# Reading a nanobody interface with HmoA, mutant by mutant

The target is the heme-degrading monooxygenase HmoA from Actinomycetes.

Target sequence: MIVTVFRQRTRDGVEEEYRDIGAGVIAAAQSVPGLISFKRFRADDGENCTIVEFEDEASHNRWLAHPVHRDAMRRGRHDYFVDYTITVCQALRVLRQAPQQHVELLDD

Starting nanobody, numbered sequentially along the chain: QLQLVESGGGLVQAGGSMRLSCAASGTIRNRLVGWHRQAPGKQRELVAKIVFDYTEYDDSVKGRFTISRDNTKNTVYLQMNSLKVEDTAVYYCAADDIYIPDYDYWGQGTQVTVSS

This is the structural model for those sequences.
Amino acid sequence: MIVTVFRQRTRDGVEEEYRDIGAGVIAAAQSVPGLISFKRFRADDGENCTIVEFEDEASHNRWLAHPVHRDAMRRGRHDYFVDYTITVCQALRVLRQAPQQHVELLDD
Amino acid sequence: QLQLVESGGGLVQAGGSMRLSCAASGTIRNRLVGWHRQAPGKQRELVAKIVFDYTEYDDSVKGRFTISRDNTKNTVYLQMNSLKVEDTAVYYCAADDIYIPDYDYWGQGTQVTVSS
Repeated sequence: MIVTVFRQRTRDGVEEEYRDIGAGVIAAAQSVPGLISFKRFRADDGENCTIVEFEDEASHNRWLAHPVHRDAMRRGRHDYFVDYTITVCQALRVLRQAPQQHVELLDD
Repeated sequence: QLQLVESGGGLVQAGGSMRLSCAASGTIRNRLVGWHRQAPGKQRELVAKIVFDYTEYDDSVKGRFTISRDNTKNTVYLQMNSLKVEDTAVYYCAADDIYIPDYDYWGQGTQVTVSS
């Protein structure tokens, strides 16, 4: 599993416009084979964090090449971001506590 | 800035093969590279792209064309097999940084002419 962590700060006065672009990016991402999840978070100090999970490197590279993703990053860099950091990670372990604390999730 | 130079174009008979090269003035390791073509009177279209080990092709060339790269030579290739008259175009390579996207860098183009 590949995990990308995208941290960024948005310039003042463009937060809503950037959020609207992000909604379009999420919609495009849902059509990408091997994309597991795409989730946005905001820290208490206003920093944004997007975590995207992929089954494998091929799926991650497919997203990197996706024209909607490429365009959004270009526009973000030029018009919306004060700064950003992208960390590309290989997951070593995934541990999940189920709400009911029973029944392991087994692969079929 | 990154400079791209295409080579390997020319005249080829239908059913033939040709390999195009796109030589970069700097590293392509962290770049998305695409081959585009523009036939007379038509809009420029993406033919193939490569990022790391991921490749993608337009349906019109899938199974006939292969994009590849050599990071040590800063060069991207387009192997074109089973060429058709409709593949006649000026072929351009373009590159963009994967992590610091700005704007595609474009080569000057190389003419490919497929004769019947």

All structures here are predicted, and all outcomes are computed from their interfaces rather than measured.

## 1. Y99W

Y99W, in the binder's CDR3, outperforms the starting design in silico and becomes the incumbent, the best design so far. Tyrosine offers only a backbone hydrogen bond to target Y84. Tryptophan keeps that bond and also rests against target L64, I86 and V88, so covering this hydrophobic patch probably explains the gain.

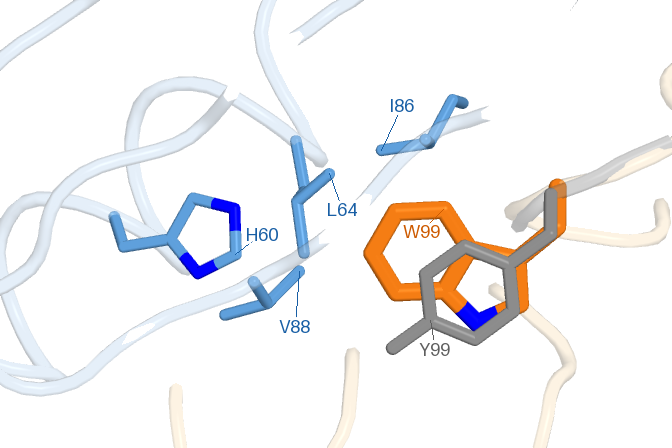
Y99W near target H60, L64, I86 and V88, with the old side chain gray, the new one orange and target residues blue. These views use one predicted model apiece and draw its polar contacts as dashes; some don't hold up in repeat predictions, and the text doesn't count them.

## 2. I98A and Y103E

With I98A and Y103E in CDR3, the mutant is more likely to bind, by the model, and both mutations carry forward. Alanine gives up isoleucine's contact with target L64 but keeps the backbone hydrogen bond to R70. Binder position 103 makes no lasting contact before or after.

Nearby, binder I100 gains contacts with target F6, M73 and R77, while salt bridges from binder D96 to target R70 and binder D104 to target R74 disappear. A smaller residue at 98 may let the loop settle differently, but neither mutation can be credited alone.

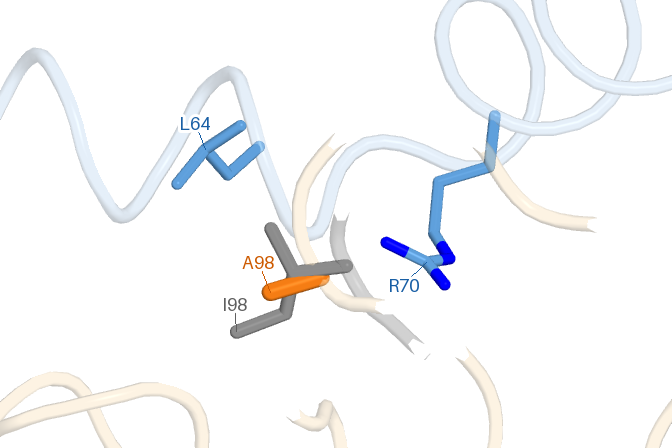
I98A beside target L64 and R70.

## 3. F52R

F52R, in CDR2, performs about as well as the incumbent in silico and is not kept. Phenylalanine lies against target N61 and L64. Arginine leaves L64, hydrogen-bonds to N61 and forms a salt bridge with target E57. These polar gains may be offset by lost packing, including that of binder W99 on target I86.

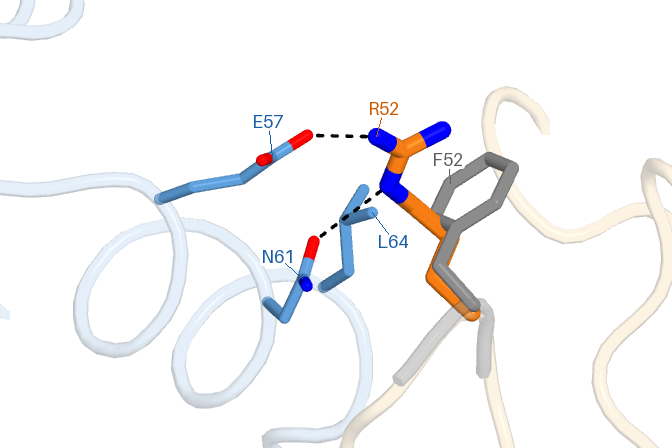
F52R with target E57, N61 and L64.

## 4. A98V and D102S

Combining A98V and D102S in CDR3 leaves predicted binding essentially unchanged, so the incumbent stays. Position 98 loses its backbone hydrogen bond to target R70. Serine only grazes target R74 and R77, whereas aspartate forms a salt bridge with R77 and hydrogen bonds with R74 and H78. New contacts elsewhere, including a salt bridge from binder D104 to target R74, may compensate.

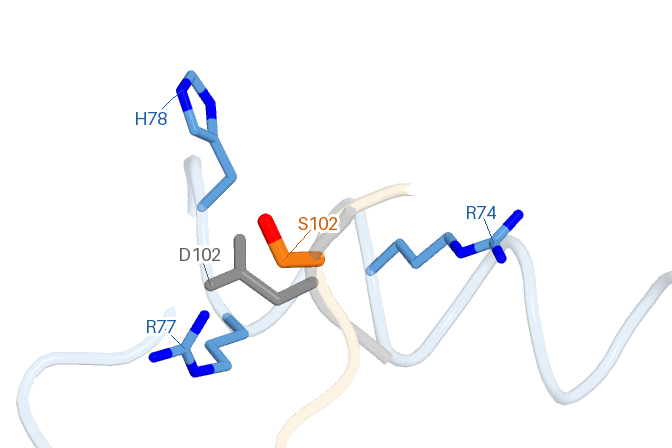
D102S near target R74, R77 and H78.

## 5. Y54Q and P101N

The mutant carrying Y54Q in CDR2 and P101N in CDR3 underperforms badly in silico and is dropped. In the incumbent, Y54 covers target N61, R62 and A65, while P101 nestles against target R70, M73 and R74. The model cannot place the mutant reliably, so its contacts are unknown. Replacing either ring with a polar amide could weaken packing on these helical surfaces.

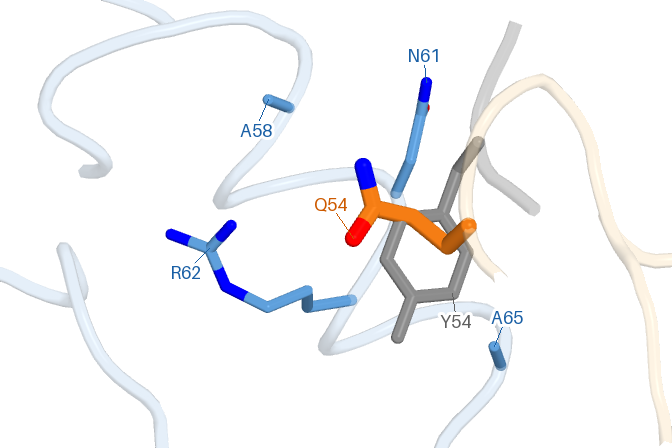
Y54Q with target A58, N61, R62 and A65.

## 6. F52Q and I100Y

F52Q in CDR2 and I100Y in CDR3 together make binding far less likely, by the model, and neither is kept. Glutamine stays against target N61 but loses L64. Tyrosine retains target R77 and Y84 but lacks isoleucine's contacts with F6, M73 and I86. Both sites shed hydrophobic packing, so either could be responsible.

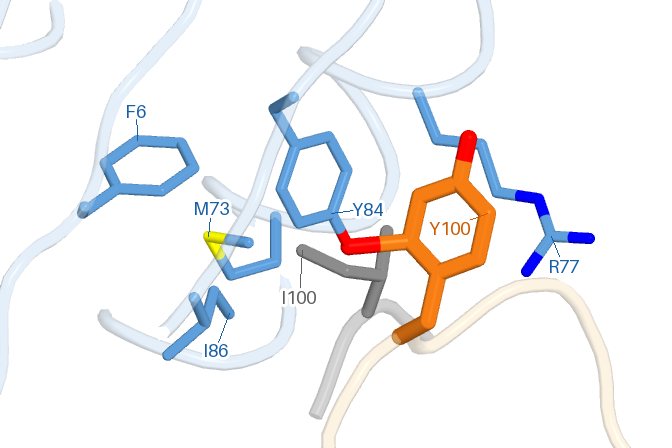
I100Y among target F6, M73, R77, Y84 and I86.

## 7. P101W

On its own, P101W falls far short of the incumbent in silico. Tryptophan keeps proline's target partners, R70, M73 and R74, and even adds I86. However, its binder neighbor I100 loses target F6, M73 and Y84. The bulky ring, or the loss of proline's backbone constraint, probably shifts the loop. A mutation can gain contact locally at a neighbor's expense.

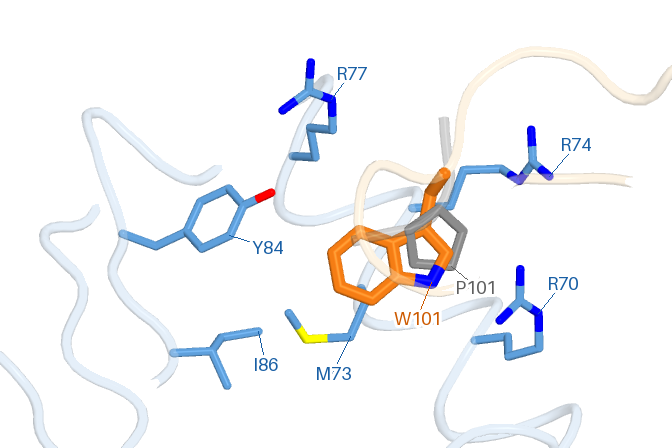
P101W with target R70, M73, R74, R77, Y84 and I86.

## 8. W99M

W99M outperforms the incumbent in silico and takes its place. Methionine keeps target L64 and I86 but gives up tryptophan's contacts with H60 and V88, and binder I100 loses target F6 and I86. These losses do not explain the improvement. One possibility is that a flexible hydrophobic chain fits this patch with less strain than a rigid ring.

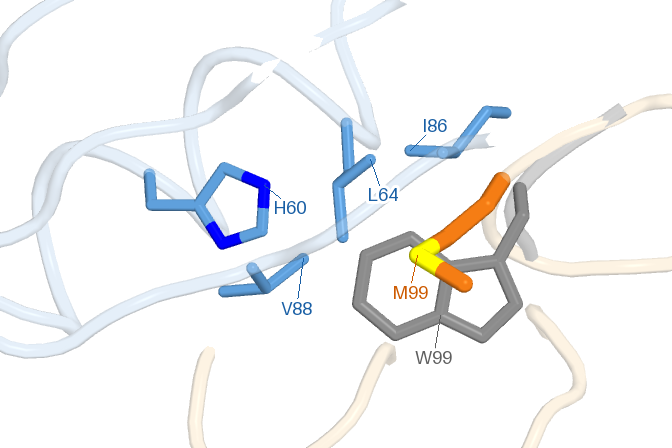
W99M beside target H60, L64, I86 and V88.

## 9. Y54E and P101E

Pairing Y54E with P101E gives a mutant far less likely to bind, by the model, than the incumbent, which now carries M99. No trustworthy bound arrangement emerges. Glutamate might seem suited to target R62, R70 and R74, but the original rings pack against those arginines. Charge is probably a poor substitute for that fit, though the two mutations' effects cannot be separated.

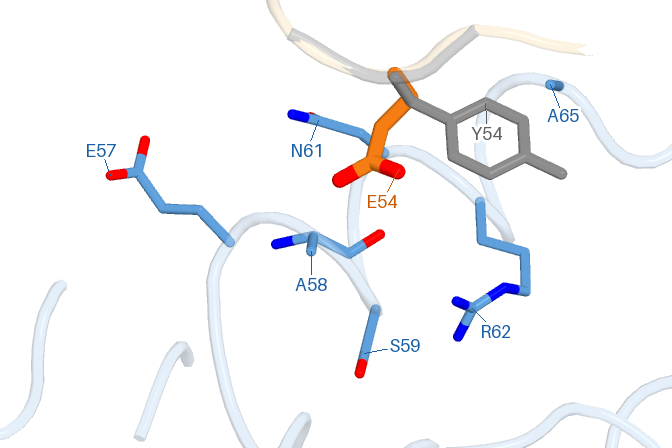
Y54E, laid onto the earlier design's pose, with target E57, A58, S59, N61, R62 and A65.

## 10. D53S

In silico, the CDR2 mutation D53S roughly ties with the incumbent, which is retained. Aspartate hydrogen-bonds to target N61, whereas serine merely brushes it. The bond seems to contribute little, perhaps because water can satisfy the same polar groups.

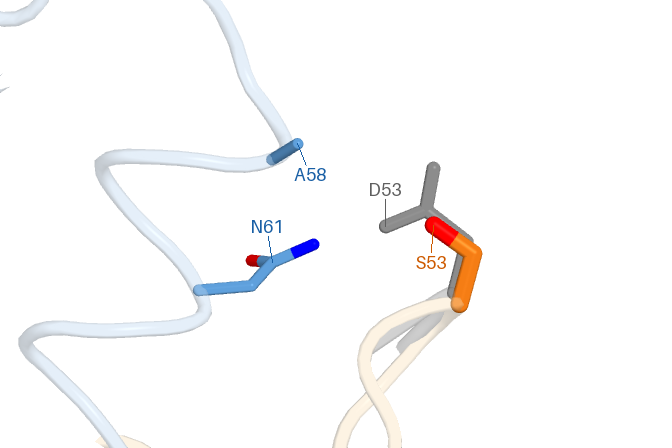
D53S next to target A58 and N61.

## 11. D53P

D53P underperforms by a wide margin in silico and is set aside. Proline also loses the hydrogen bond to target N61, but the serine mutant suggests that this is tolerable. Here, though, binder V51 and F52 both lose target L64, and F52 trades its packing on N61 for a backbone hydrogen bond. Proline's restricted backbone probably distorts CDR2.

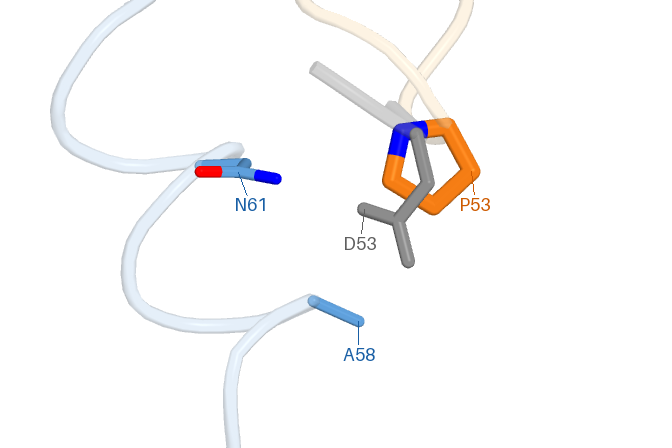
D53P next to target A58 and N61.

## 12. P101T

By the model, P101T makes binding much less likely, so proline stays. Its ring sits against target R70, M73 and R74, while the threonine mutant has no dependable placement to compare. Since both a small polar residue and bulky tryptophan fare poorly here, proline's particular shape and rigidity appear to matter.

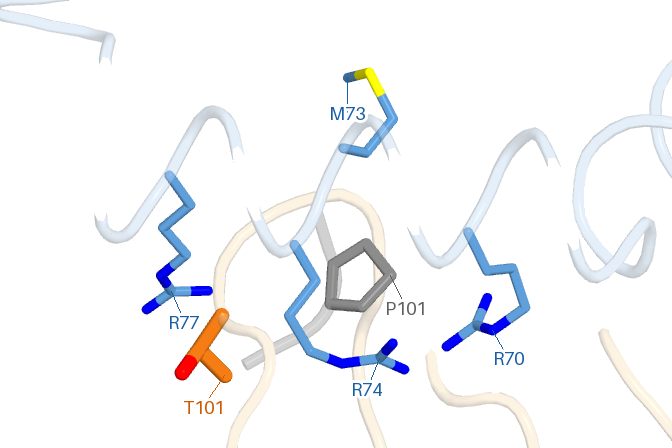
P101T, laid onto the earlier design's pose, with target R70, M73, R74 and R77.

## 13. Y54V and M99V

Together, Y54V and M99V greatly underperform the incumbent in silico. Binder V54 keeps target N61 and R62 but exchanges A65 for A58, and binder V99 still touches target L64 and I86. Elsewhere, binder V51 loses target N61 and L64, and binder P101 loses target M73. Short, branched side chains may seat the loops less well, although the fault could lie at either position.

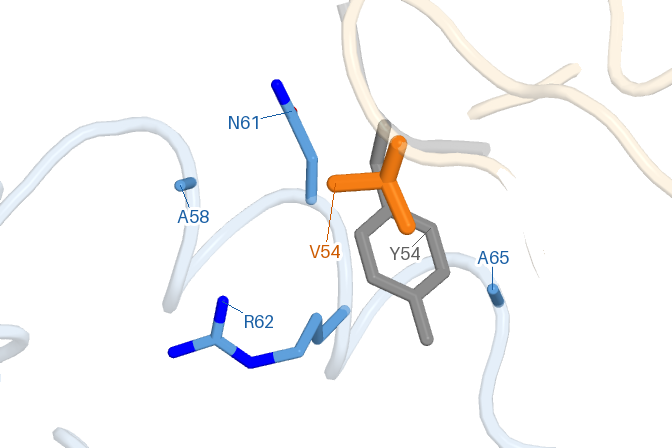
Y54V with target A58, N61, R62 and A65.

## 14. A98Y

A98Y leaves the nanobody far less likely to bind, by the model, and is not adopted. Tyrosine preserves the backbone hydrogen bond to target R70 and adds packing on L64, so the contacts do not account for the drop. The starting isoleucine also touches L64, which suggests that reaching it from here is not worth the bulk.

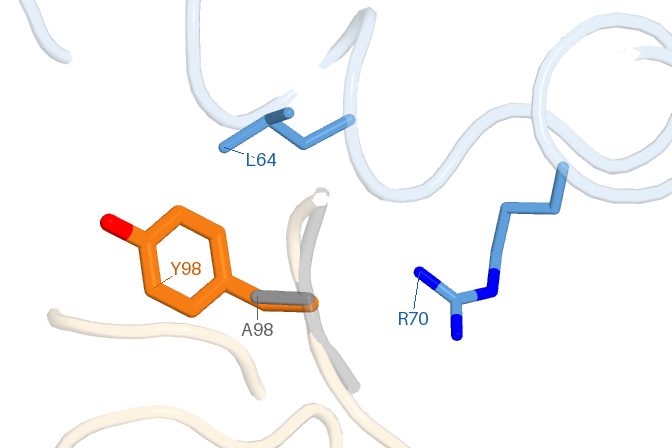
A98Y beside target L64 and R70.

## 15. D96E

The CDR3 mutation D96E underperforms sharply in silico, and the incumbent stands. Glutamate keeps the salt bridge to target R74 and adds packing and a salt bridge with R70. Yet backbone hydrogen bonds vanish between binder I100 and target R77, and between binder D102 and target R74. With charge unchanged, the extra methylene plausibly moves the loop out of register.

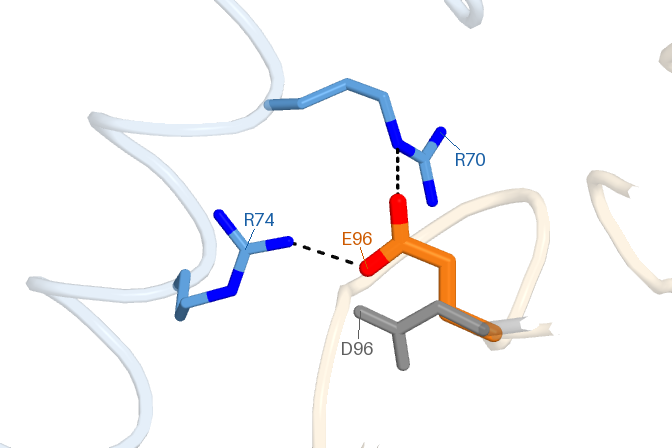
D96E with target R70 and R74.

## 16. A98M

With A98M, modelled binding is far less likely, and alanine remains. Both residues make only the backbone hydrogen bond to target R70, so the contacts offer no explanation. Taken with tyrosine, and with valine's tolerance alongside D102S, the result suggests that this position prefers small side chains.

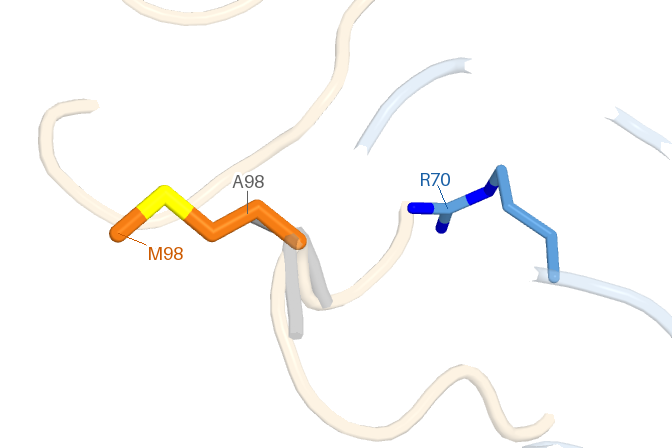
A98M beside target R70.

## What the predictions favor

The best design is mutant 8, which carries I98A, Y99M and Y103E relative to the start. It far outperforms the starting nanobody in silico, and its interface is confidently predicted.

Final sequence: QLQLVESGGGLVQAGGSMRLSCAASGTIRNRLVGWHRQAPGKQRELVAKIVFDYTEYDDSVKGRFTISRDNTKNTVYLQMNSLKVEDTAVYYCAADDAMIPDEDYWGQGTQVTVSS

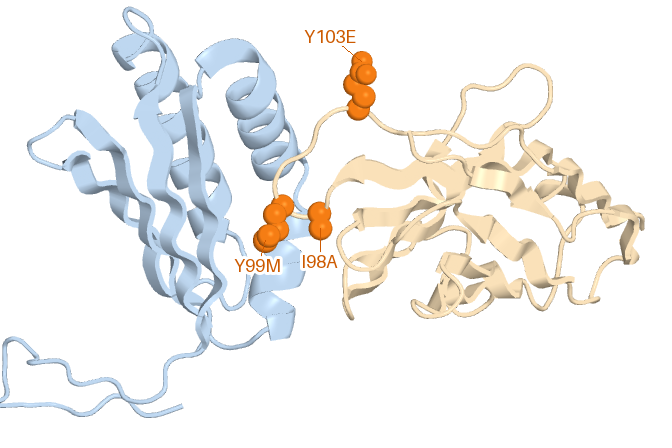
The whole final complex, with the target pale blue, the binder pale orange and side chains that differ from the start as orange spheres.

In CDR3, the predictions favor a closely fitted hydrophobic segment: methionine at 99 against target L64 and I86, isoleucine at 100 against target M73, R77 and Y84, and proline at 101 against target R70, M73 and R74. A small residue suits binder position 98. Binder D96 and D102 pair with the positive charges of target R74 and R77, respectively, although serine at 102 is tolerated alongside A98V.

In CDR2, the favored design lays V51, F52 and Y54 along the target helix around N61. Binder position 52 also accepts arginine, and 53 accepts serine. Tyrosine is the cautious choice at 54, though its replacements appear only in double mutants.

The predictions disfavor proline at 53, glutamate at 96, large residues at 98 and every tested replacement of proline at 101. More broadly, they argue against adding a contact at the cost of the surrounding loop's fit.